# Substitutions in a nanobody designed against ferredoxin

The target is ferredoxin from Pseudomonadota.

Target sequence: MSIHKMIALHPDVGEDFNETLATAARHAMFCAEMCTSCGDACVAEAMDMAQCIRSCLDCADVCAATGRLAIRRTGQNIETLRLMLESCARVCELCAEECARHEHEHCRLCAEMCRECAADCRRAIPTVQ

Starting nanobody sequence: QWQLVESGGGLVQAGGSLRLSCTASGRSFRVYSMGWYRQTAGNEREWVAYISFTGSTDYADSVKGRFTISRDNAKNTVYLQMNSLKPEDTAVYYCAAAAGGLGGSYDEDDWDSWGQGTPVTVSS

The predicted pose of the binder on its target:
């Protein structure tokens, strides 16, 4: 069972299911999980990872909020949704840049997911009228 | 945009083997879980195999012990090794991708992207 199916069943969606936005929502939620785990893993490293921890925690919060906004279909909150998608894309890019500075596997994997999430959010922006 | 391209399909005798490949073009293959489905004429797609982005695998009962899914993240490729093939394995095989894990549910709606398919024919 996927969030795509839940959104497709929403009374206000009808036949115009915005798949691109639904994918961005799902990827933002996964990115929030990845950044949360990566930030925690950075705390456990012997080296000073303070900036990476900060960046991961910031990105996790923005992604979680964006994902929640992007799965809702009731009402006309287009301005809020676009603002969050733009912010999420940019924050994910910044987090990816910071994580990519480190050789830890968890940082590299997090950076890859952040890049994917940023691209998905940017792709979704023009689909939101 | 992500694109998934299957290859390796063809005609093979029953009892034989084939190795299917699915190569992803685009970005971050490493964060994607991958699956194989198959479809015969007039039927819905049937799930065959799954490999998570971390390497955990799962198989449909009809192929357990005969098929093996694997991935090579350096080549952005997932494989399906099909051994001991039977005529009932004849189908068009599709790969699918979704970021993150799917939690044991493999509904068609769970997947972000699909390939165009590669036909496999197993002759008796």
């Amino acid at each position: 069972m996927s969030i795509h199916k839940m959104i497709a069943l929403h009374p206000d969606v009808g036949e115009d299911f915005n798949e691109t936005l639904a994918t961005a929502a799902r990827h933002a939620m996964f990115c929030a999980e990845m950044c949360t785990s990566c930030g925690d893993a950075c705390v456990a490293e012997a080296m000073d990872m303070a900036q990476c921890i900060r960046s991961c925690l910031d990105c996790a919060d923005v992604c979680a909020a964006t994902g929640r906004l992007a799965i809702r279909r009731t009402g006309q909150n287009i301005e809020t949704l676009r603002l969050m998608l733009e912010s999420c894309a940019r924050v994910c890019e910044l987090c990816a840049e910071e994580c990519a500075r480190h050789e830890h596997e968890h940082c590299r994997l997090c950076a890859e997911m952040c890049r994917e999430c940023a691209a998905d959010c940017r792709r979704a922006i023009p689909t939101v009228q | 945009q992500w694109q998934l391209v299957e290859s390796g399909g063809g005609l093979v005798q029953a009892g034989g083997s084939l190795r299917l490949s699915c190569t992803a073009s685009g970005r971050s293959f490493r964060v994607y879980s991958m699956g194989w489905y198959r479809q015969t004429a007039g039927n819905e797609r049937e799930w065959v195999a799954y490999i998570s982005f971390t390497g955990s695998t799962d198989y449909a009962d009809s192929v357990k012990g005969r098929f093996t899914i694997s991935r090579d993240n350096a080549k952005n490729t997932v494989y399906l090794q099909m051994n001991s093939l039977k005529p009932e394995d004849t189908a068009v095989y599709y790969c699918a991708a979704a970021a993150g894990g799917l939690g044991g549910s493999y509904d068609e709606d769970d997947w972000d992207s699909w390939g165009q398919g590669t036909p496999v024919t197993v002759s008796s």

All structures, and all gains, losses and neutral effects described here, are computed rather than measured.

## Charged and aromatic contacts across the CDRs

The first design makes Arg30Asp in CDR1 (numbering is sequential along each chain), replacing an arginine that forms salt bridges with target Glu105 and Glu112. It is predicted to bind more weakly. The aspartate pairs with target Arg108 but lies near target Glu112, probably a poor exchange on this acidic patch.

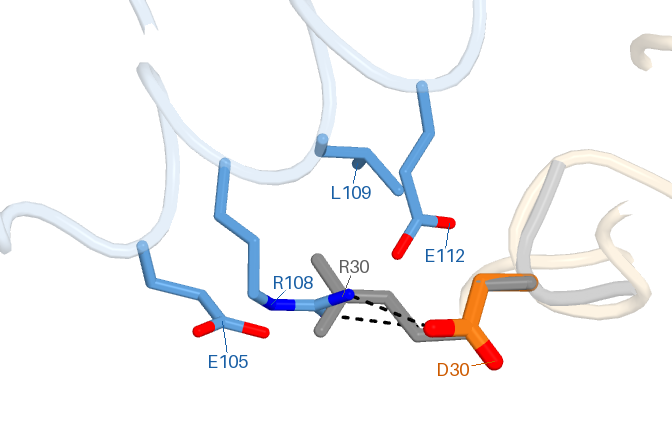
Arg30Asp near target Glu105, Arg108 and Glu112, with the old side chain gray, the new one orange and target residues blue. Throughout, dashed lines are the polar contacts of just the one model drawn; the text follows the consensus of the predictions, so the two can differ.

Phe53Tyr adds a hydroxyl to the CDR2 ring that rests against target Phe30. The substitution is predicted to be harmless but is not kept. Tyrosine retains the contact, suggesting that either ring can serve.

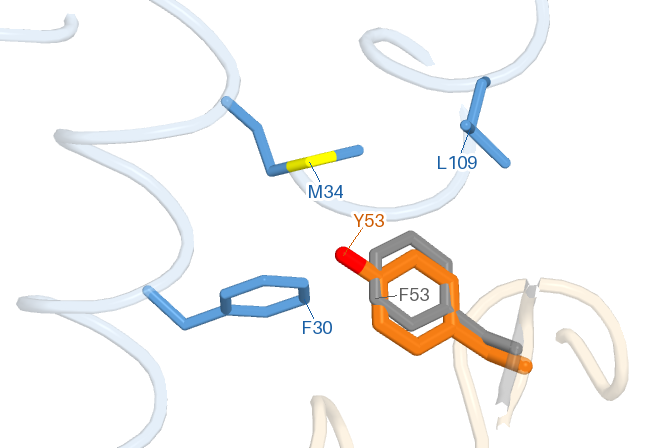
Phe53Tyr beside target Phe30, Met34 and Leu109.

Asp112Glu lengthens a CDR3 side chain that pairs with target Arg26 and hydrogen-bonds to target His27. This is a predicted gain, and the design becomes the parent sequence. Both interactions persist, and binder Phe53 now also meets target Met34. The extra methylene may let the carboxylate reach its partners more comfortably.

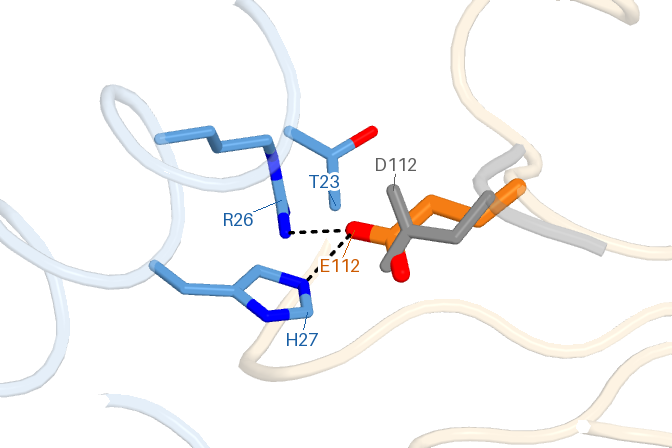
Asp112Glu with target Thr23, Arg26 and His27.

## CDR1 and the start of CDR3

Ser28Arg/Tyr32Lys/Asp110Ser alters three hydrogen-bonding residues: the serine bonds to target Glu112 and Glu116, the tyrosine to target Glu116, and the aspartate to the backbone of target Ser2. The design is predicted to bind far worse. No reliable complex emerges, and the loss cannot be assigned to one substitution.

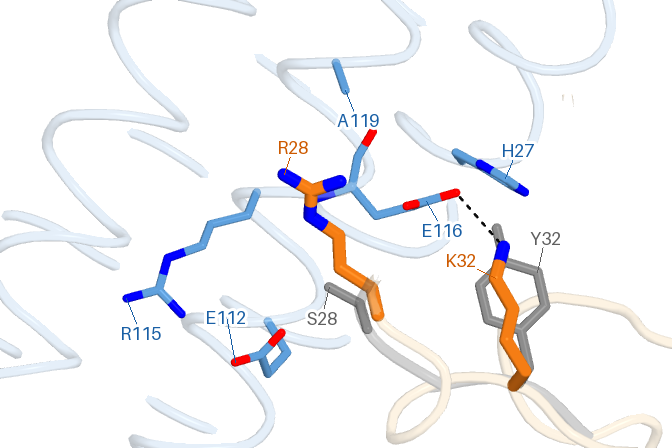
Ser28Arg and Tyr32Lys near target His27, Glu112 and Glu116.

Ser28Asn alone replaces the serine that bonds to those two target glutamates. Predicted binding is essentially unchanged, and the parent sequence stands. Asparagine still bonds to both, now through backbone atoms on one side or the other, apparently an even trade.

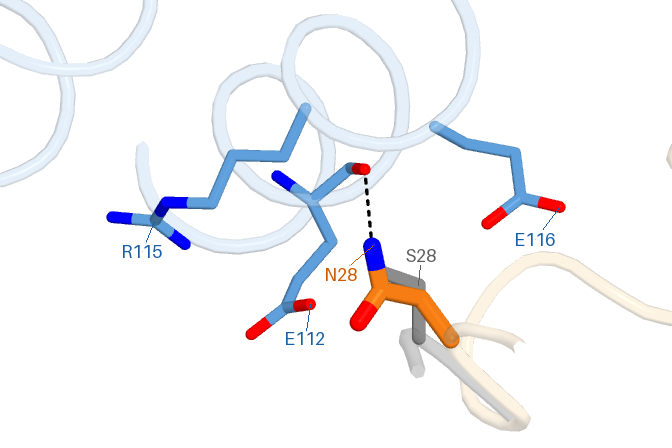
Ser28Asn with target Glu112, Arg115 and Glu116.

Ala99Val enlarges a CDR3 residue that touches target His27 and bonds through its backbone to target Arg26. The predicted effect is neutral, so alanine stays. Valine additionally reaches target Phe30 and Met113, but this hydrophobic contact seems insufficient by itself.

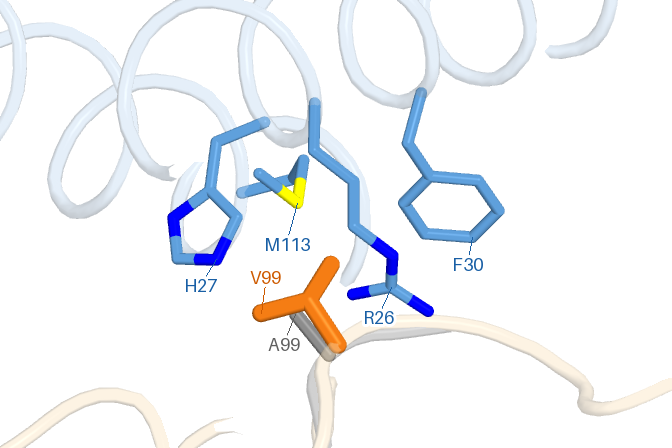
Ala99Val among target Arg26, His27, Phe30 and Met113.

Tyr32Glu replaces the CDR1 tyrosine that lies against target Glu116 and hydrogen-bonds to it. A large predicted loss follows. The nanobody can no longer be placed with confidence, plausibly because the new carboxylate repels that glutamate.

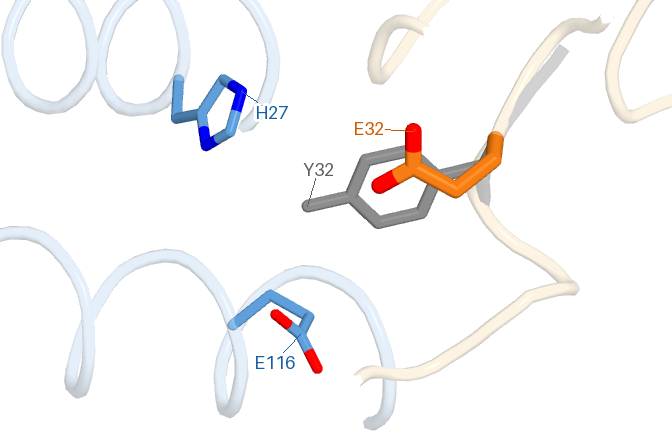
Tyr32Glu near target His27 and Glu116.

Ser28Asn/Ala99Val/Gly101Asp revisits the serine by the target glutamates and the alanine by target His27, and also replaces a glycine that grazes target Arg26. The combination is predicted to bind more tightly and becomes the parent sequence. Binder Asn28 and Val99 repeat their earlier contacts, while its Asp101 finds no stable partner. Since the first two were neutral separately, either the aspartate or a joint effect may be responsible; the contacts do not say which.

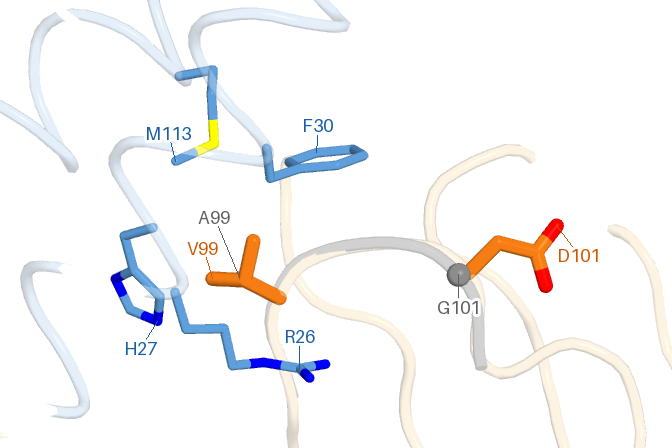
Ala99Val and Gly101Asp near target Arg26, His27, Phe30 and Met113.

## The surface around target Phe30

Phe53Trp enlarges the ring lying against target Phe30 and Met34. The result is expected to be a weaker binder. Tryptophan keeps both contacts and adds target Leu109, but binder Asp109 loses its salt bridge to target Lys5. The bulkier ring may shift how the nanobody sits.

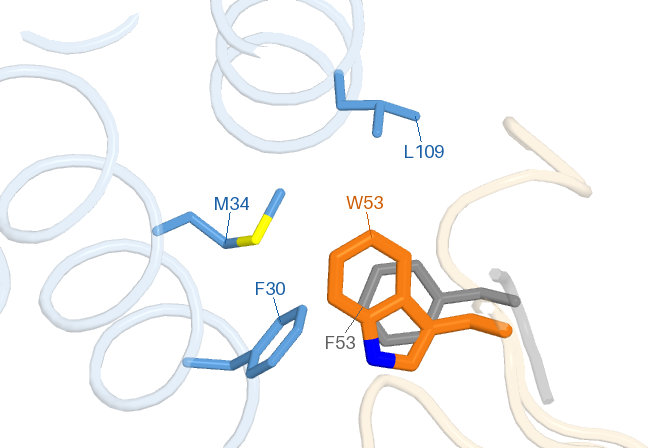
Phe53Trp beside target Phe30, Met34 and Leu109.

Gly100His adds a side chain where CDR3 only brushes target Phe30. It is predicted to be very harmful. Histidine contacts that ring and hydrogen-bonds to target Arg26, but the backbone bond from binder Val99 to this arginine disappears. Glycine may permit a loop shape that a larger residue disturbs.

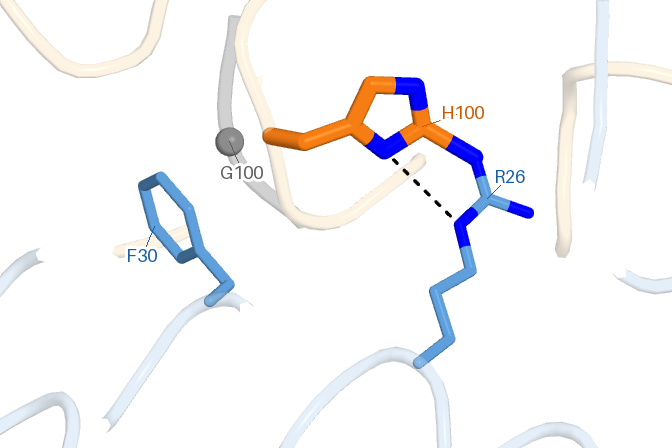
Gly100His with target Arg26 and Phe30.

## Salt bridges and their neighbors

Arg27His removes a CDR1 arginine that pairs with target Glu116 and Asp120 while lying close to target Arg123. The design is predicted to bind about equally well and is not retained. Histidine makes only glancing contact with target Glu116. Reduced repulsion from target Arg123, and a new bridge from binder Arg30 to target Glu112, may compensate.

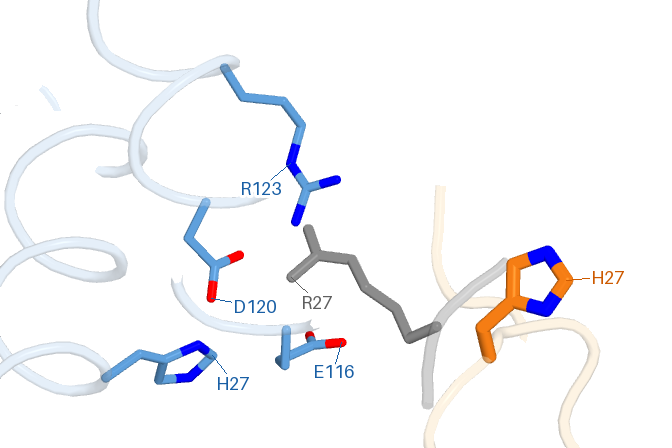
Arg27His near target Glu116, Asp120 and Arg123.

Glu112Asp shortens the binder glutamate that engages target Arg26 and His27. The reversal is a predicted loss. Aspartate keeps the salt bridge and hydrogen bond but no longer packs against the arginine, supporting the inference that reach matters here.

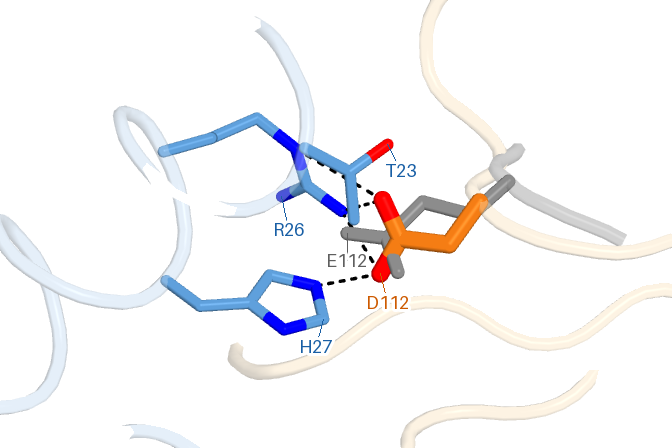
Glu112Asp with target Thr23, Arg26 and His27.

Val99Gly/Asp109Glu/Glu112Asp combines that reversal with changes to the valine against target His27, Phe30 and Met113 and the aspartate bonded to target Ser2 and Lys5. This design is predicted to bind much more weakly. Glycine keeps only the backbone bond to target Arg26, and binder Glu109 merely skims target His4. Lost packing and looser contact with the target's N-terminus probably add to the cost of the reversal.

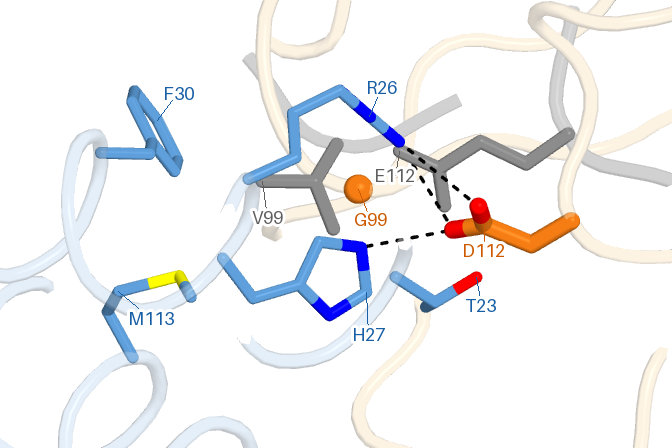
Val99Gly and Glu112Asp near target Arg26, His27, Phe30 and Met113.

Asn28Thr/Phe53Tyr/Tyr106Asp changes the asparagine bonded to target Glu112 and Glu116, the ring against target Phe30 and Met34, and a tyrosine without lasting target contact. Together they are predicted to be harmful. Threonine still meets both glutamates, but binder Tyr53 misses target Met34, and CDR3 contacts with the target's N-terminus rearrange. Any of the three substitutions could contribute.

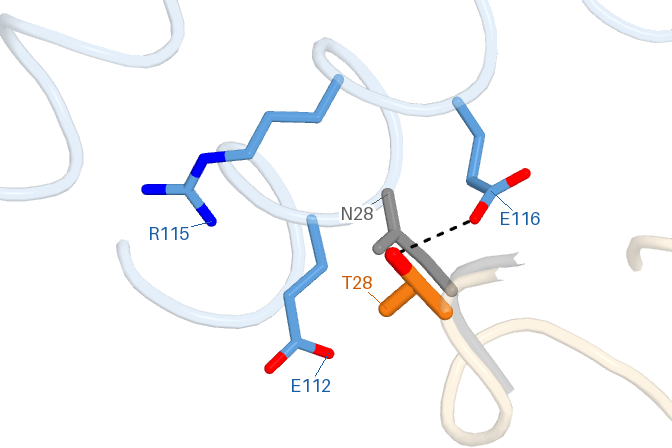
Asn28Thr with target Glu112, Arg115 and Glu116.

Phe53Tyr/Asp58Asn/Glu112Asp alters the same ring, a CDR2 aspartate with no stable target partner, and the glutamate at target Arg26 and His27. It is predicted to bind worse. Packing against target Met34 and Arg26 is lost, and binder Asn58 gains no contact. The shorter acid, unfavorable on its own, may suffice to explain the result.

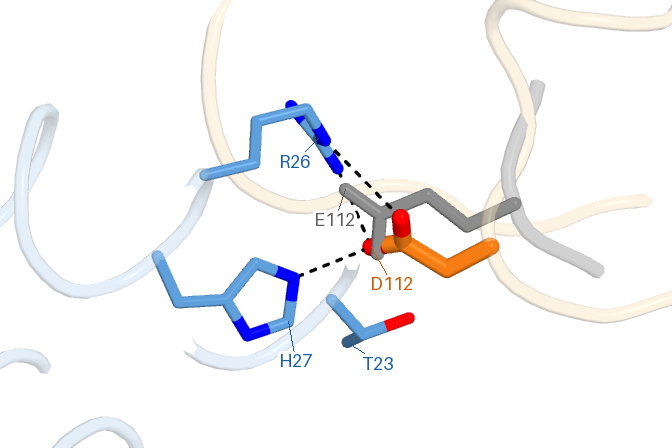
Glu112Asp beside target Thr23, Arg26 and His27.

## The helical face around target Met113 and Glu116

Tyr32Gly removes the side chain that touches and hydrogen-bonds to target Glu116. The design is expected to be a stronger binder and becomes the parent sequence. Glycine makes no persistent contact, while binder Asn28 now packs against target Glu112. The contacts do not readily explain the gain, although extra room or flexibility may help CDR1 settle. The result suggests that Tyr32Glu suffers from the added acid rather than the missing ring.

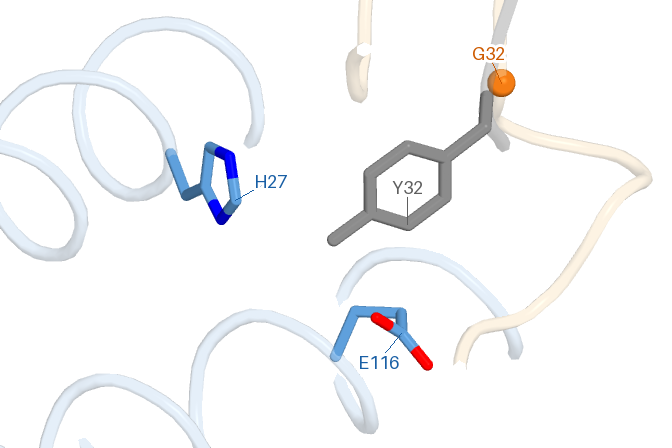
Tyr32Gly near target His27 and Glu116.

Asn28Arg/Val99Lys/Asp110Gln replaces the asparagine at target Glu112 and Glu116, the valine against target His27, Phe30 and Met113, and the aspartate at target Ser2. The predicted loss is large, and modelling yields no dependable binding arrangement. A charged lysine on a largely hydrophobic patch is one plausible cause, though it is not tested alone.

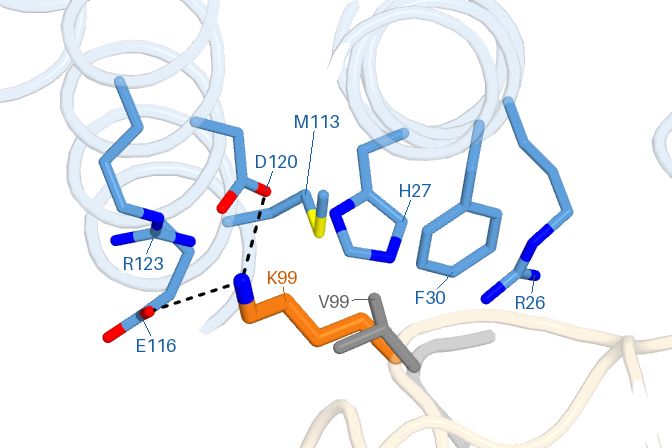
Val99Lys among target Arg26, His27, Phe30 and Met113.

Arg27Thr/Val31Trp/Asp107Asn changes the arginine paired with target Glu116 and Asp120, the valine against target Glu112 and Met113, and the aspartate paired with target Lys5. The design is predicted to bind far more weakly, with its position on the target uncertain. Crowding by tryptophan and removal of the charge pairs could both contribute.

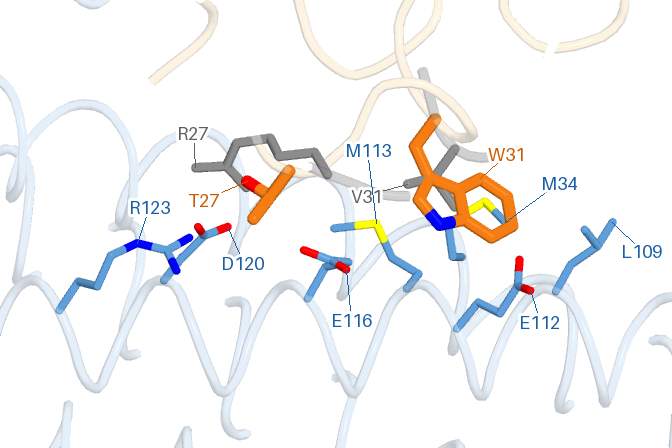
Val31Trp and Arg27Thr near target Glu112, Met113, Glu116 and Asp120.

## The interface as a whole

The best design carries Ser28Asn/Tyr32Gly/Ala99Val/Gly101Asp/Asp112Glu. Its interface is modelled with confidence, and it is predicted to bind much more tightly than the starting nanobody.

Final sequence: QWQLVESGGGLVQAGGSLRLSCTASGRNFRVGSMGWYRQTAGNEREWVAYISFTGSTDYADSVKGRFTISRDNAKNTVYLQMNSLKPEDTAVYYCAAAVGDLGGSYDEDDWESWGQGTPVTVSS

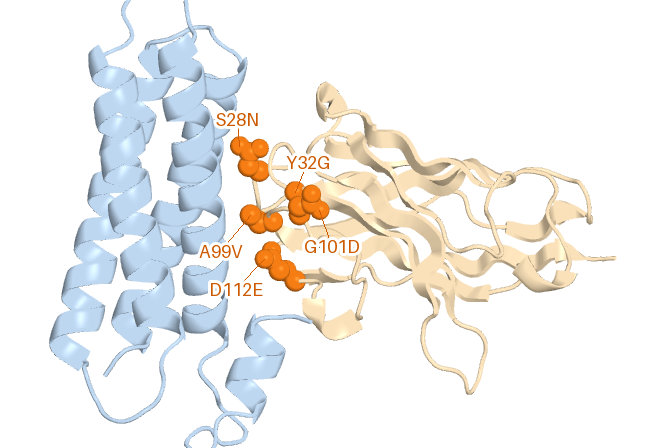
The final complex, with the target pale blue, the binder pale orange and side chains that differ from the start as orange spheres.

The predictions favor a binder with moderately sized hydrophobic residues flanked by complementary charges. Binder Val31, Phe53 and Val99 together cover target Phe30, Met34 and Met113. Binder position 112 favors glutamate over aspartate against target Arg26 and His27, and position 30 favors arginine over aspartate near target Glu105. Binder Asp107 and Asp110 hold the target's N-terminus, although neither is tested alone. On the binder's CDR1, position 27 tolerates histidine, position 28 accepts serine or asparagine, and position 32 does best with glycine among the residues tried. Its Asn28, Val99 and Asp101 are supported only as a set.

The predictions disfavor acids at binder positions 30 and 32, tryptophan at 53 and histidine in place of Gly100. Combinations containing arginine at 28, tryptophan at 31, or glycine or lysine at 99 also fare poorly. Added contacts alone do not ensure tighter predicted binding to this target.